# Mutating a minibinder against a bacterial ferredoxin family protein

The starting design is an 81-residue minibinder that lays three helices against a bacterial ferredoxin family protein.

Target sequence: MRPSSIPREKIPWYPTIDPDACIGDQVCLDFCKNGVFEWDEEGNHPVAEHPYNCVVGCSACMELCPVQAITFPTRETLRQTMRTLRAEAASAGSGPPQQSLLPGS

Starting design: QPSPSMRAAAAGAIARHRAFISKFSDKHFKLMKENGLNEDKETAADNPEVMESIRAEVMDEYKAFIARELRRNPNFLSLLQ

The two are predicted to dock like this:
């Protein structure tokens, strides 16, 4: 049972690649079993083609990159974002039924 | 030009690194699954201490692997590029 009603695409947690810094070692592609990355043959760097396959809170590919070409939001930013999104979801799902008893308005 | 024996040794080192990354990845995601972090897209955000512990453990193993390869060939890192 999933404990959350927040759609994954609303959570901005995924790797951002600097293609000019990347050296083409493919470690991120080999590491990530969730299929976040595809390889751009012309640019010789990864592309986060499937960013929402990234597990929220995972940043191991960033730490494996020797040239720091991959970045993520901070964990504090993620924490604040999740707090906001959960508050919005709770409001939408359990907000007062307006009991709009006035037809037309 | 490197001899065929030297090219075979370099290929072996590259293959060991690739195999290690695959095994490292399997362990990383297995630990996430065991802690419920991969089943729910939000659980990792709620459990930063667990995420950090997994990260630290698997990164220690990678550093140990790199140290072993460097003892075998001090030029190991240049072979990856």
């Amino acid at each position: 049972m999933r404990p959350s009603s927040i759609p994954r695409e609303k959570i901005p947690w995924y790797p951002t690649i600097d293609p000019d810094a990347c050296i083409g070692d493919q470690v991120c592609l080999d590491f990530c079993k969730n299929g976040v990355f595809e390889w751009d043959e012309e640019g010789n760097h990864p592309v986060a083609e499937h960013p929402y396959n990234c597990v929220v809170g995972c940043s191991a590919c960033m730490e494996l990159c020797p040239v720091q070409a991959i970045t993520f939001p901070t964990r504090e930013t993620l924490r604040q974002t999740m707090r906001t999104l959960r508050a919005e979801a709770a409001s939408a799902g359990s907000g007062p039924p307006q009991q709009s008893l006035l037809p037309g308005s | 030009q490197p001899s065929p024996s030297m090219r075979a040794a370099a290929a072996g080192a590259i293959a060991r690194h690739r195999a290690f990354i695959s095994k490292f990845s399997d362990k990383h995601f297995k630990l996430m699954k065991e802690n419920g972090l991969n089943e729910d897209k939000e659980t990792a955000a709620d459990n930063p201490e667990v995420m950090e512990s997994i990260r630290a453990e698997v990164m220690d193993e990678y550093k140990a692997f790199i140290a072993r390869e460097l003892r075998r060939n001090p030029n190991f890192l240049s072979l990856l590029q």

Binder helix 1 surrounds target F31 with I21, F24, S25, H28 and F29, while M32 reaches target V55 and C58. Helix 2 meets the target's N-terminal loop, and its E42 and D46 pair with target R86. Helix 3 runs past target G57, C58, E63 and L64. Every structure and binding outcome here comes from computation, with nothing measured.

## F29M

What F29M does, basically, is leave predicted binding as it was. On helix 1, methionine keeps the phenylalanine's contact with target K33 and gives up target F31, which suggests the ring contributes little. The starting design remains the current lead.

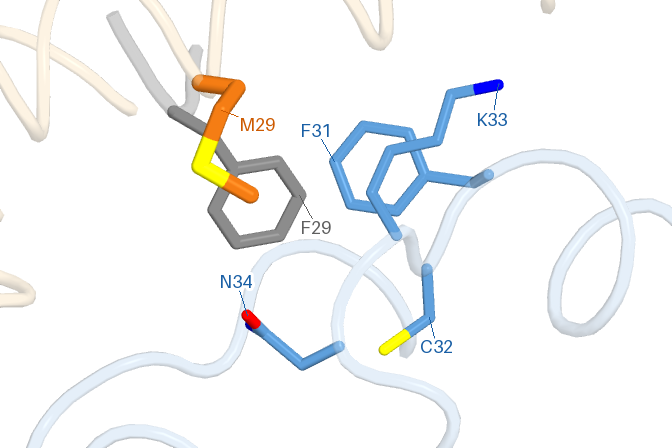
F29M beside target F31, K33 and N34, with the old side chain gray, the new one orange and target residues blue. Here and below, any dashes link polar atoms that lie close in one sampled model; only those that persist from model to model count as bonds in the text.

## S25G

The S25G variant's predicted affinity increases. Serine lies against target F31 and hydrogen bonds to its backbone, whereas glycine only grazes target F31 and K33. Removing the side chain may let helix 1 settle better: binder R18 gains a hydrogen bond to target Q26, and binder F29 and N38 reach target N34, although the binder's tail leaves target I23. This design becomes the current lead.

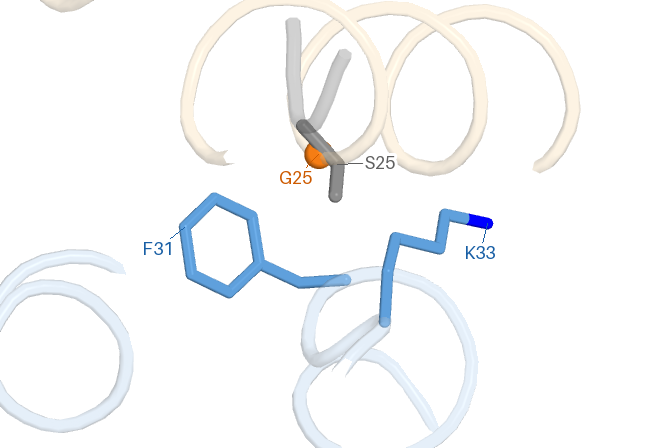
S25G with target F31 and K33.

## F24I

After F24I, the binder is predicted to hold the target far more tightly than the current lead does. Isoleucine keeps target F31 and loses target L64. On helix 3, V58 now reaches target F31, M59 meets target E63, and R55 shifts its packing to target A60. The smaller side chain probably lets helices 1 and 3 close around the target's ring together. F24I is carried forward with S25G.

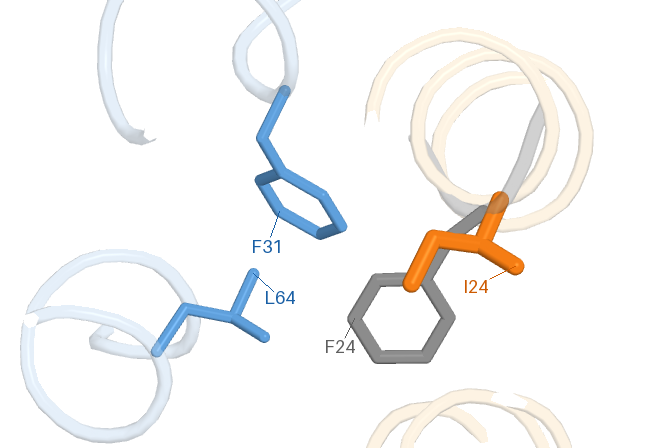
F24I with target F31 and L64.

## E42D

In the modelled complex, E42D is an affinity-neutral mutation. The shorter acid on helix 2 loses touch with target R2 but retains the salt bridge to target R86, plausibly the more useful interaction. The current lead keeps glutamate.

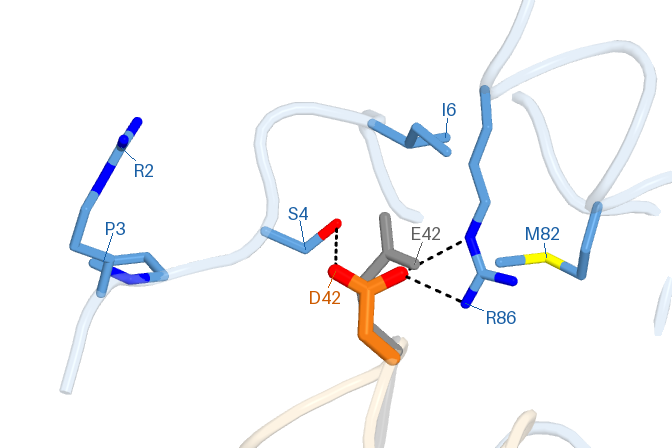
E42D near target R2, I6 and R86.

## M32R/K41R/R55K

Taken together, M32R/K41R/R55K leaves predicted binding where it was. Binder R32 trades packing against target V55 and C58 for a hydrogen bond to target N34. The conservative swaps preserve the hydrogen bond from position 41 to the backbone of target I6 and the salt bridge from position 55 to target E63. Gains and losses could be cancelling, and none of these mutations is kept.

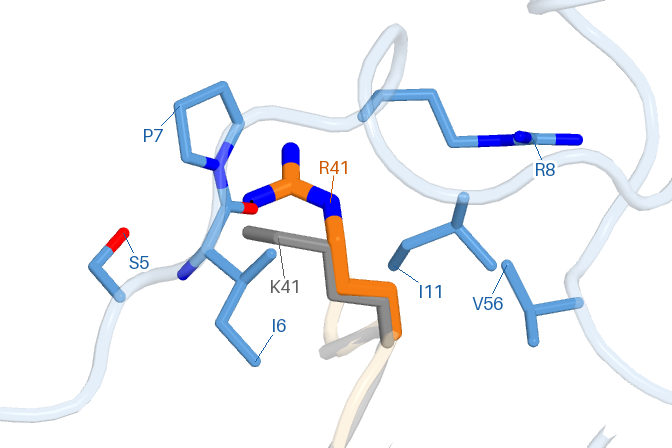
K41R among target I6, R8, I11 and V56.

## H28M/F29Q/K41P

Computed affinity rises for H28M/F29Q/K41P. Binder M28 covers target F31 and A60 as histidine did, with a less polar surface. Binder Q29 adds hydrogen bonds to target N34 and the backbone of target K33, which phenylalanine cannot make. On helix 2, P41 keeps target R8 and I11 but loses lysine's other contacts, including the hydrogen bond to target I6.

Glutamine suits that polar loop, but no mutation is isolated here, so the credit belongs to the set. All three join the current lead.

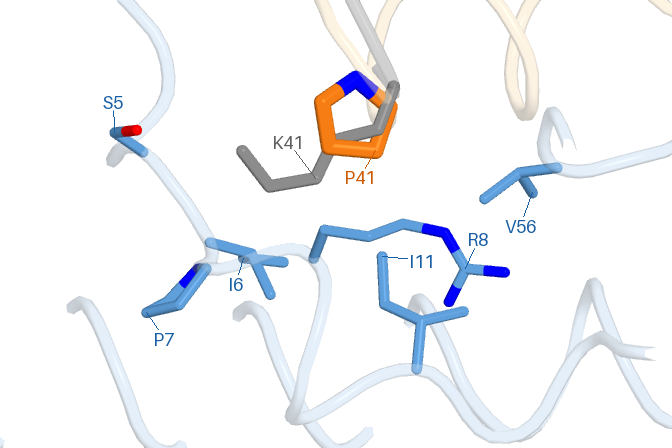
K41P among target I6, R8, I11 and V56.

## A44G

With A44G, the binder is expected to grip more loosely than the current lead. Alanine's methyl rests on target V56, while glycine only brushes target V56 and G57. Lost hydrophobic contact and a more flexible helix 2 could both contribute, so alanine stays.

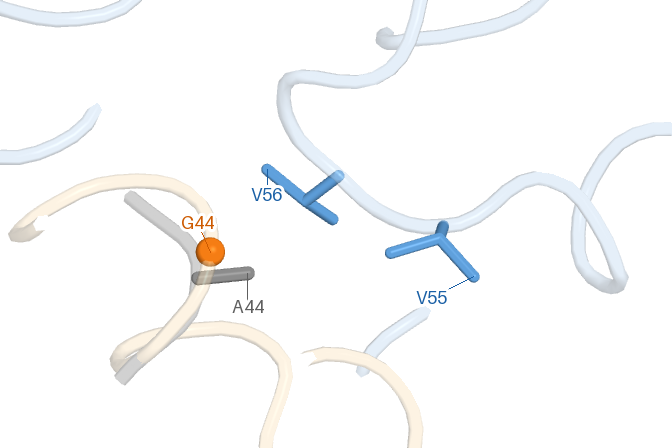
A44G beside target V55 and V56.

## M51W

M51W is predicted to be neutral for affinity. Tryptophan on helix 3 keeps target G57 and C58 and extends to target V55 and R75. Losses elsewhere, including the hydrogen bond from binder N38 to target N34, may offset the wider footprint. The current lead is unchanged.

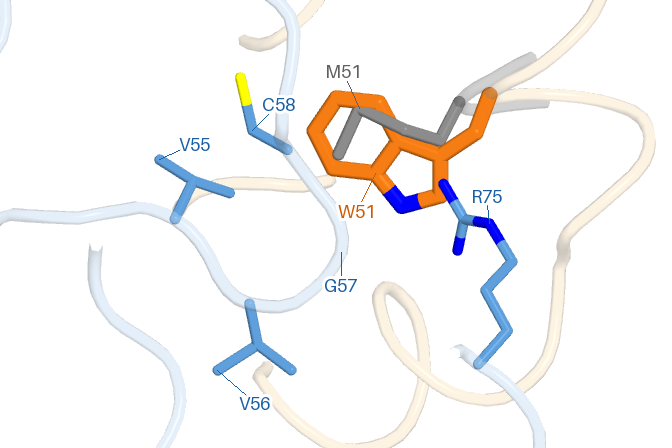
M51W with target V55, G57, C58 and R75.

## I21K/G25E/A45M

What I21K/G25E/A45M does is sharply reduce predicted binding. The binder cannot be placed reliably, so only the old contacts offer clues. Lysine puts a charge where I21 nestles among target V27, D30, F31 and L64, and glutamate adds bulk and charge beside target F31. Either could disrupt helix 1, though methionine might also crowd target M82. The design is set aside.

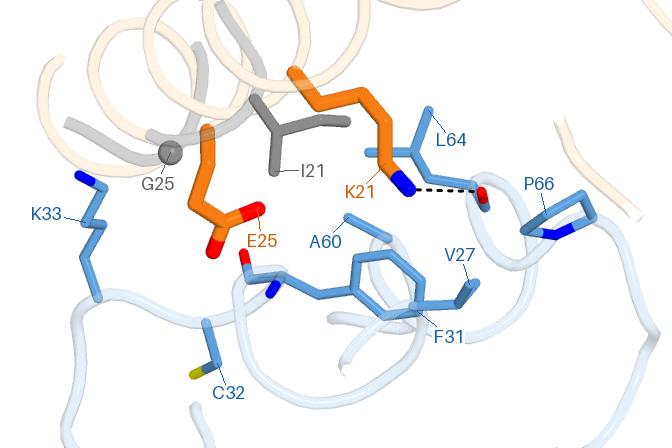
I21K and G25E with target V27, F31, K33 and L64.

## M32V

The M32V variant's modelled affinity is maintained. Valine on helix 1 still touches target V55 but falls short of target C58, so that extra reach seems dispensable. Methionine stays in the current lead.

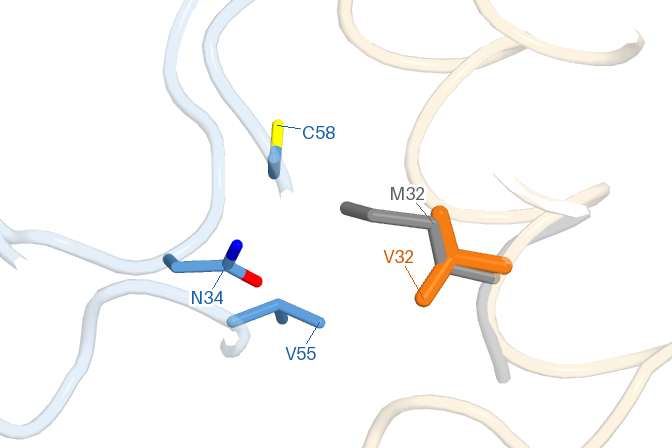
M32V near target N34, V55 and C58.

## G25I/M32F/E42T

After G25I/M32F/E42T, the predicted hold is far looser than the current lead's, and no trustworthy arrangement emerges. Isoleucine may wedge helix 1 away from target F31 and K33, while threonine cannot replace the salt bridge to target R86. The effect of phenylalanine near target V55 and C58 cannot be separated from these. Nothing is carried forward.

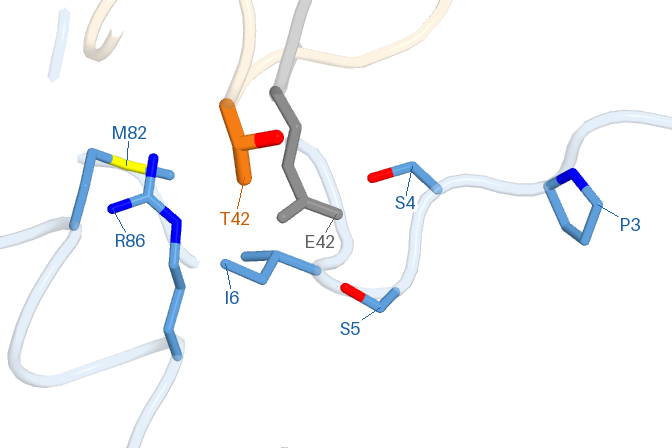
E42T near target S4, I6 and R86.

## M51V

For the computed complex, M51V is an affinity-neutral mutation. Valine retains target G57 and loses target C58, and binder M32 slips off target V55. With tryptophan also tolerated, size appears to matter little here. The current lead stands.

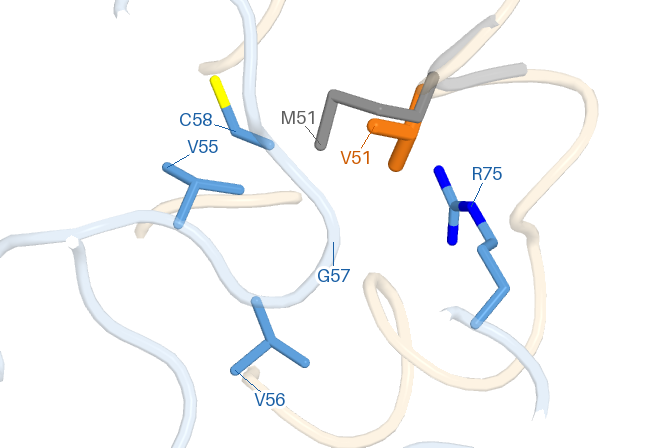
M51V beside target G57 and C58.

## I24L

I24L essentially leaves predicted binding alone. Both isomers lie against target F31, consistent with a medium aliphatic residue fitting here regardless of branching. Binder E42 gains hydrogen bonds to target S5 without evident benefit, and isoleucine is retained.

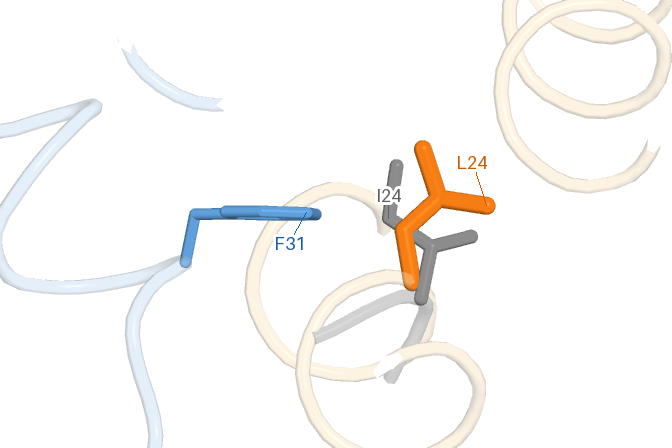
I24L against target F31.

## I21V/G25T/Q29D

Predicted affinity falls steeply for I21V/G25T/Q29D, and the binder's placement becomes uncertain. Valine shortens a well-packed side chain, threonine adds a branch beside target F31, and aspartate may lose glutamine's hydrogen bonds to target K33 and N34. The design is dropped. Each steep fall so far replaces binder G25, which is suggestive, but always alongside other mutations.

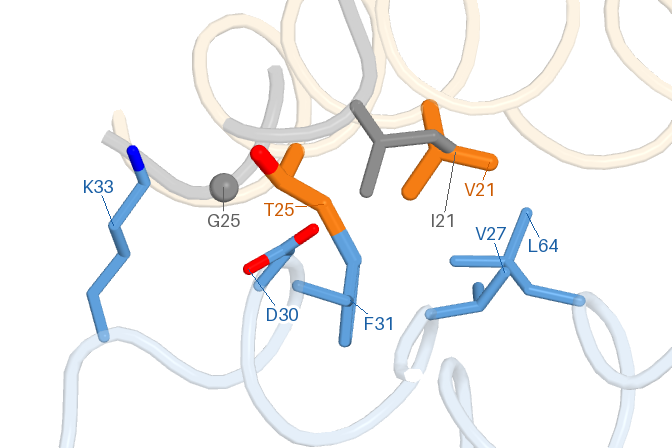
I21V and G25T with target V27, D30, F31, K33 and L64.

## M32Y

After M32Y, the binder is expected to hold on about as tightly as the current lead. Tyrosine covers target V55 and C58 as methionine does, and binder P41 picks up target V56. There seems to be room for a ring but no reward for it, so the mutation is not kept.

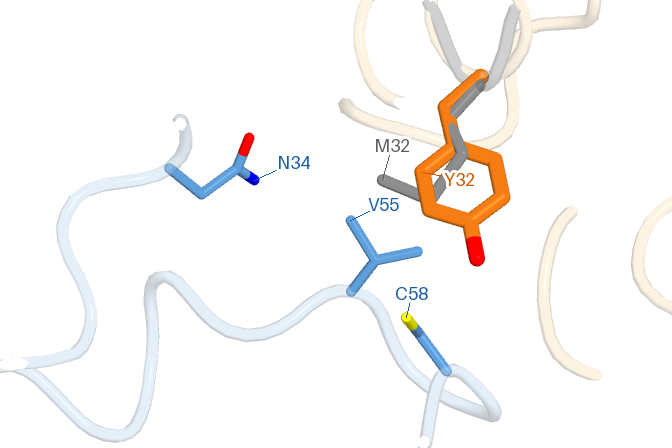
M32Y near target N34, V55 and C58.

## M28I/E42V/M59A

In the modelled complex, M28I/E42V/M59A is strongly affinity-reducing. Binder I28 keeps target F31 but loses target A60. Binder V42 touches target S5 and I6 but has no charge for target R86. Binder A59 retains target E63 while losing target A60 and L64. Weakening all three helices at once probably explains the size of the drop, and the current lead stays.

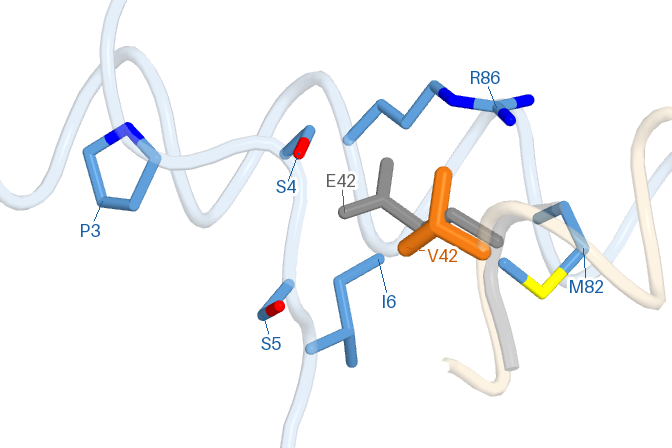
E42V near target S5, I6 and R86.

## A45R/M51R/R55P

The net effect of A45R/M51R/R55P is to reduce predicted binding. Binder R45 still meets target M82, and binder R51 keeps target C58 but not G57. Proline removes the salt bridge to target E63 and may distort helix 3, making it a likely, though unproven, cause. These mutations are left out.

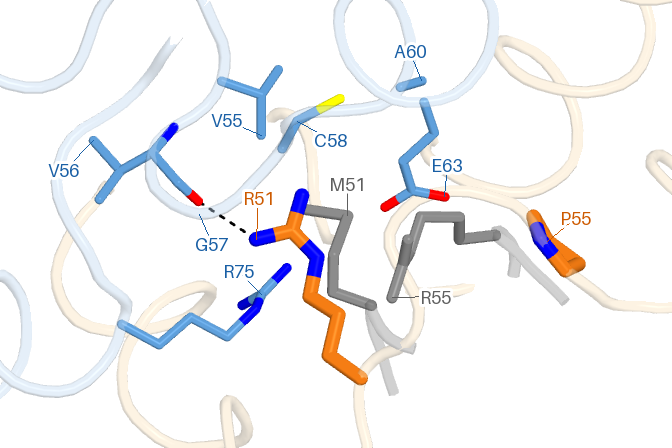
M51R and R55P with target G57, C58, A60 and E63.

## The final design and what the target favors

The best design overall is F24I/S25G/H28M/F29Q/K41P, with a confidently modelled interface and far better predicted binding than the start.

Final sequence: QPSPSMRAAAAGAIARHRAFISKIGDKMQKLMKENGLNEDPETAADNPEVMESIRAEVMDEYKAFIARELRRNPNFLSLLQ

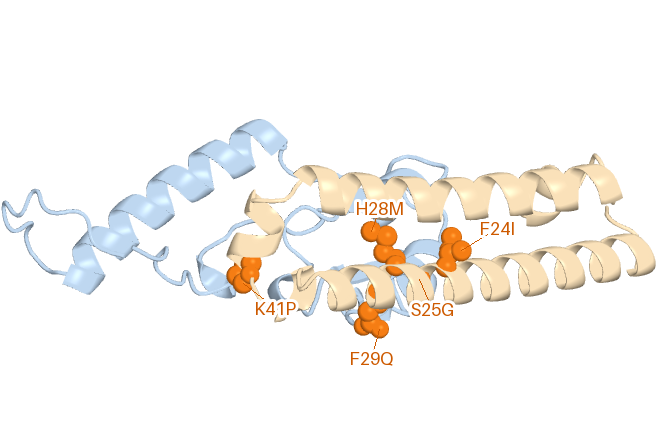
The whole final complex, with the target pale blue, the binder pale orange and side chains that differ from the start as orange spheres.

The predictions favor a close hydrophobic fit around target F31, A60 and L64, supplied by binder I21, I24, M28, V58, M59 and Y62. The clearest preferences are isoleucine or leucine over phenylalanine at binder position 24, glycine over serine at 25, and alanine over glycine at 44, opposite target V56.

Around that core, they favor complementary polar groups: an acid at binder position 42 for target R86, a base at 55 for target E63, and glutamine at 29 for target K33 and N34, although this evidence comes largely from combined mutations. Binder positions 32 and 51 accept both smaller hydrophobic and aromatic side chains.

They disfavor combinations that put bulk at binder position 25, charge or shorten I21, trim M59 while removing the acid at 42, or place proline within helix 3.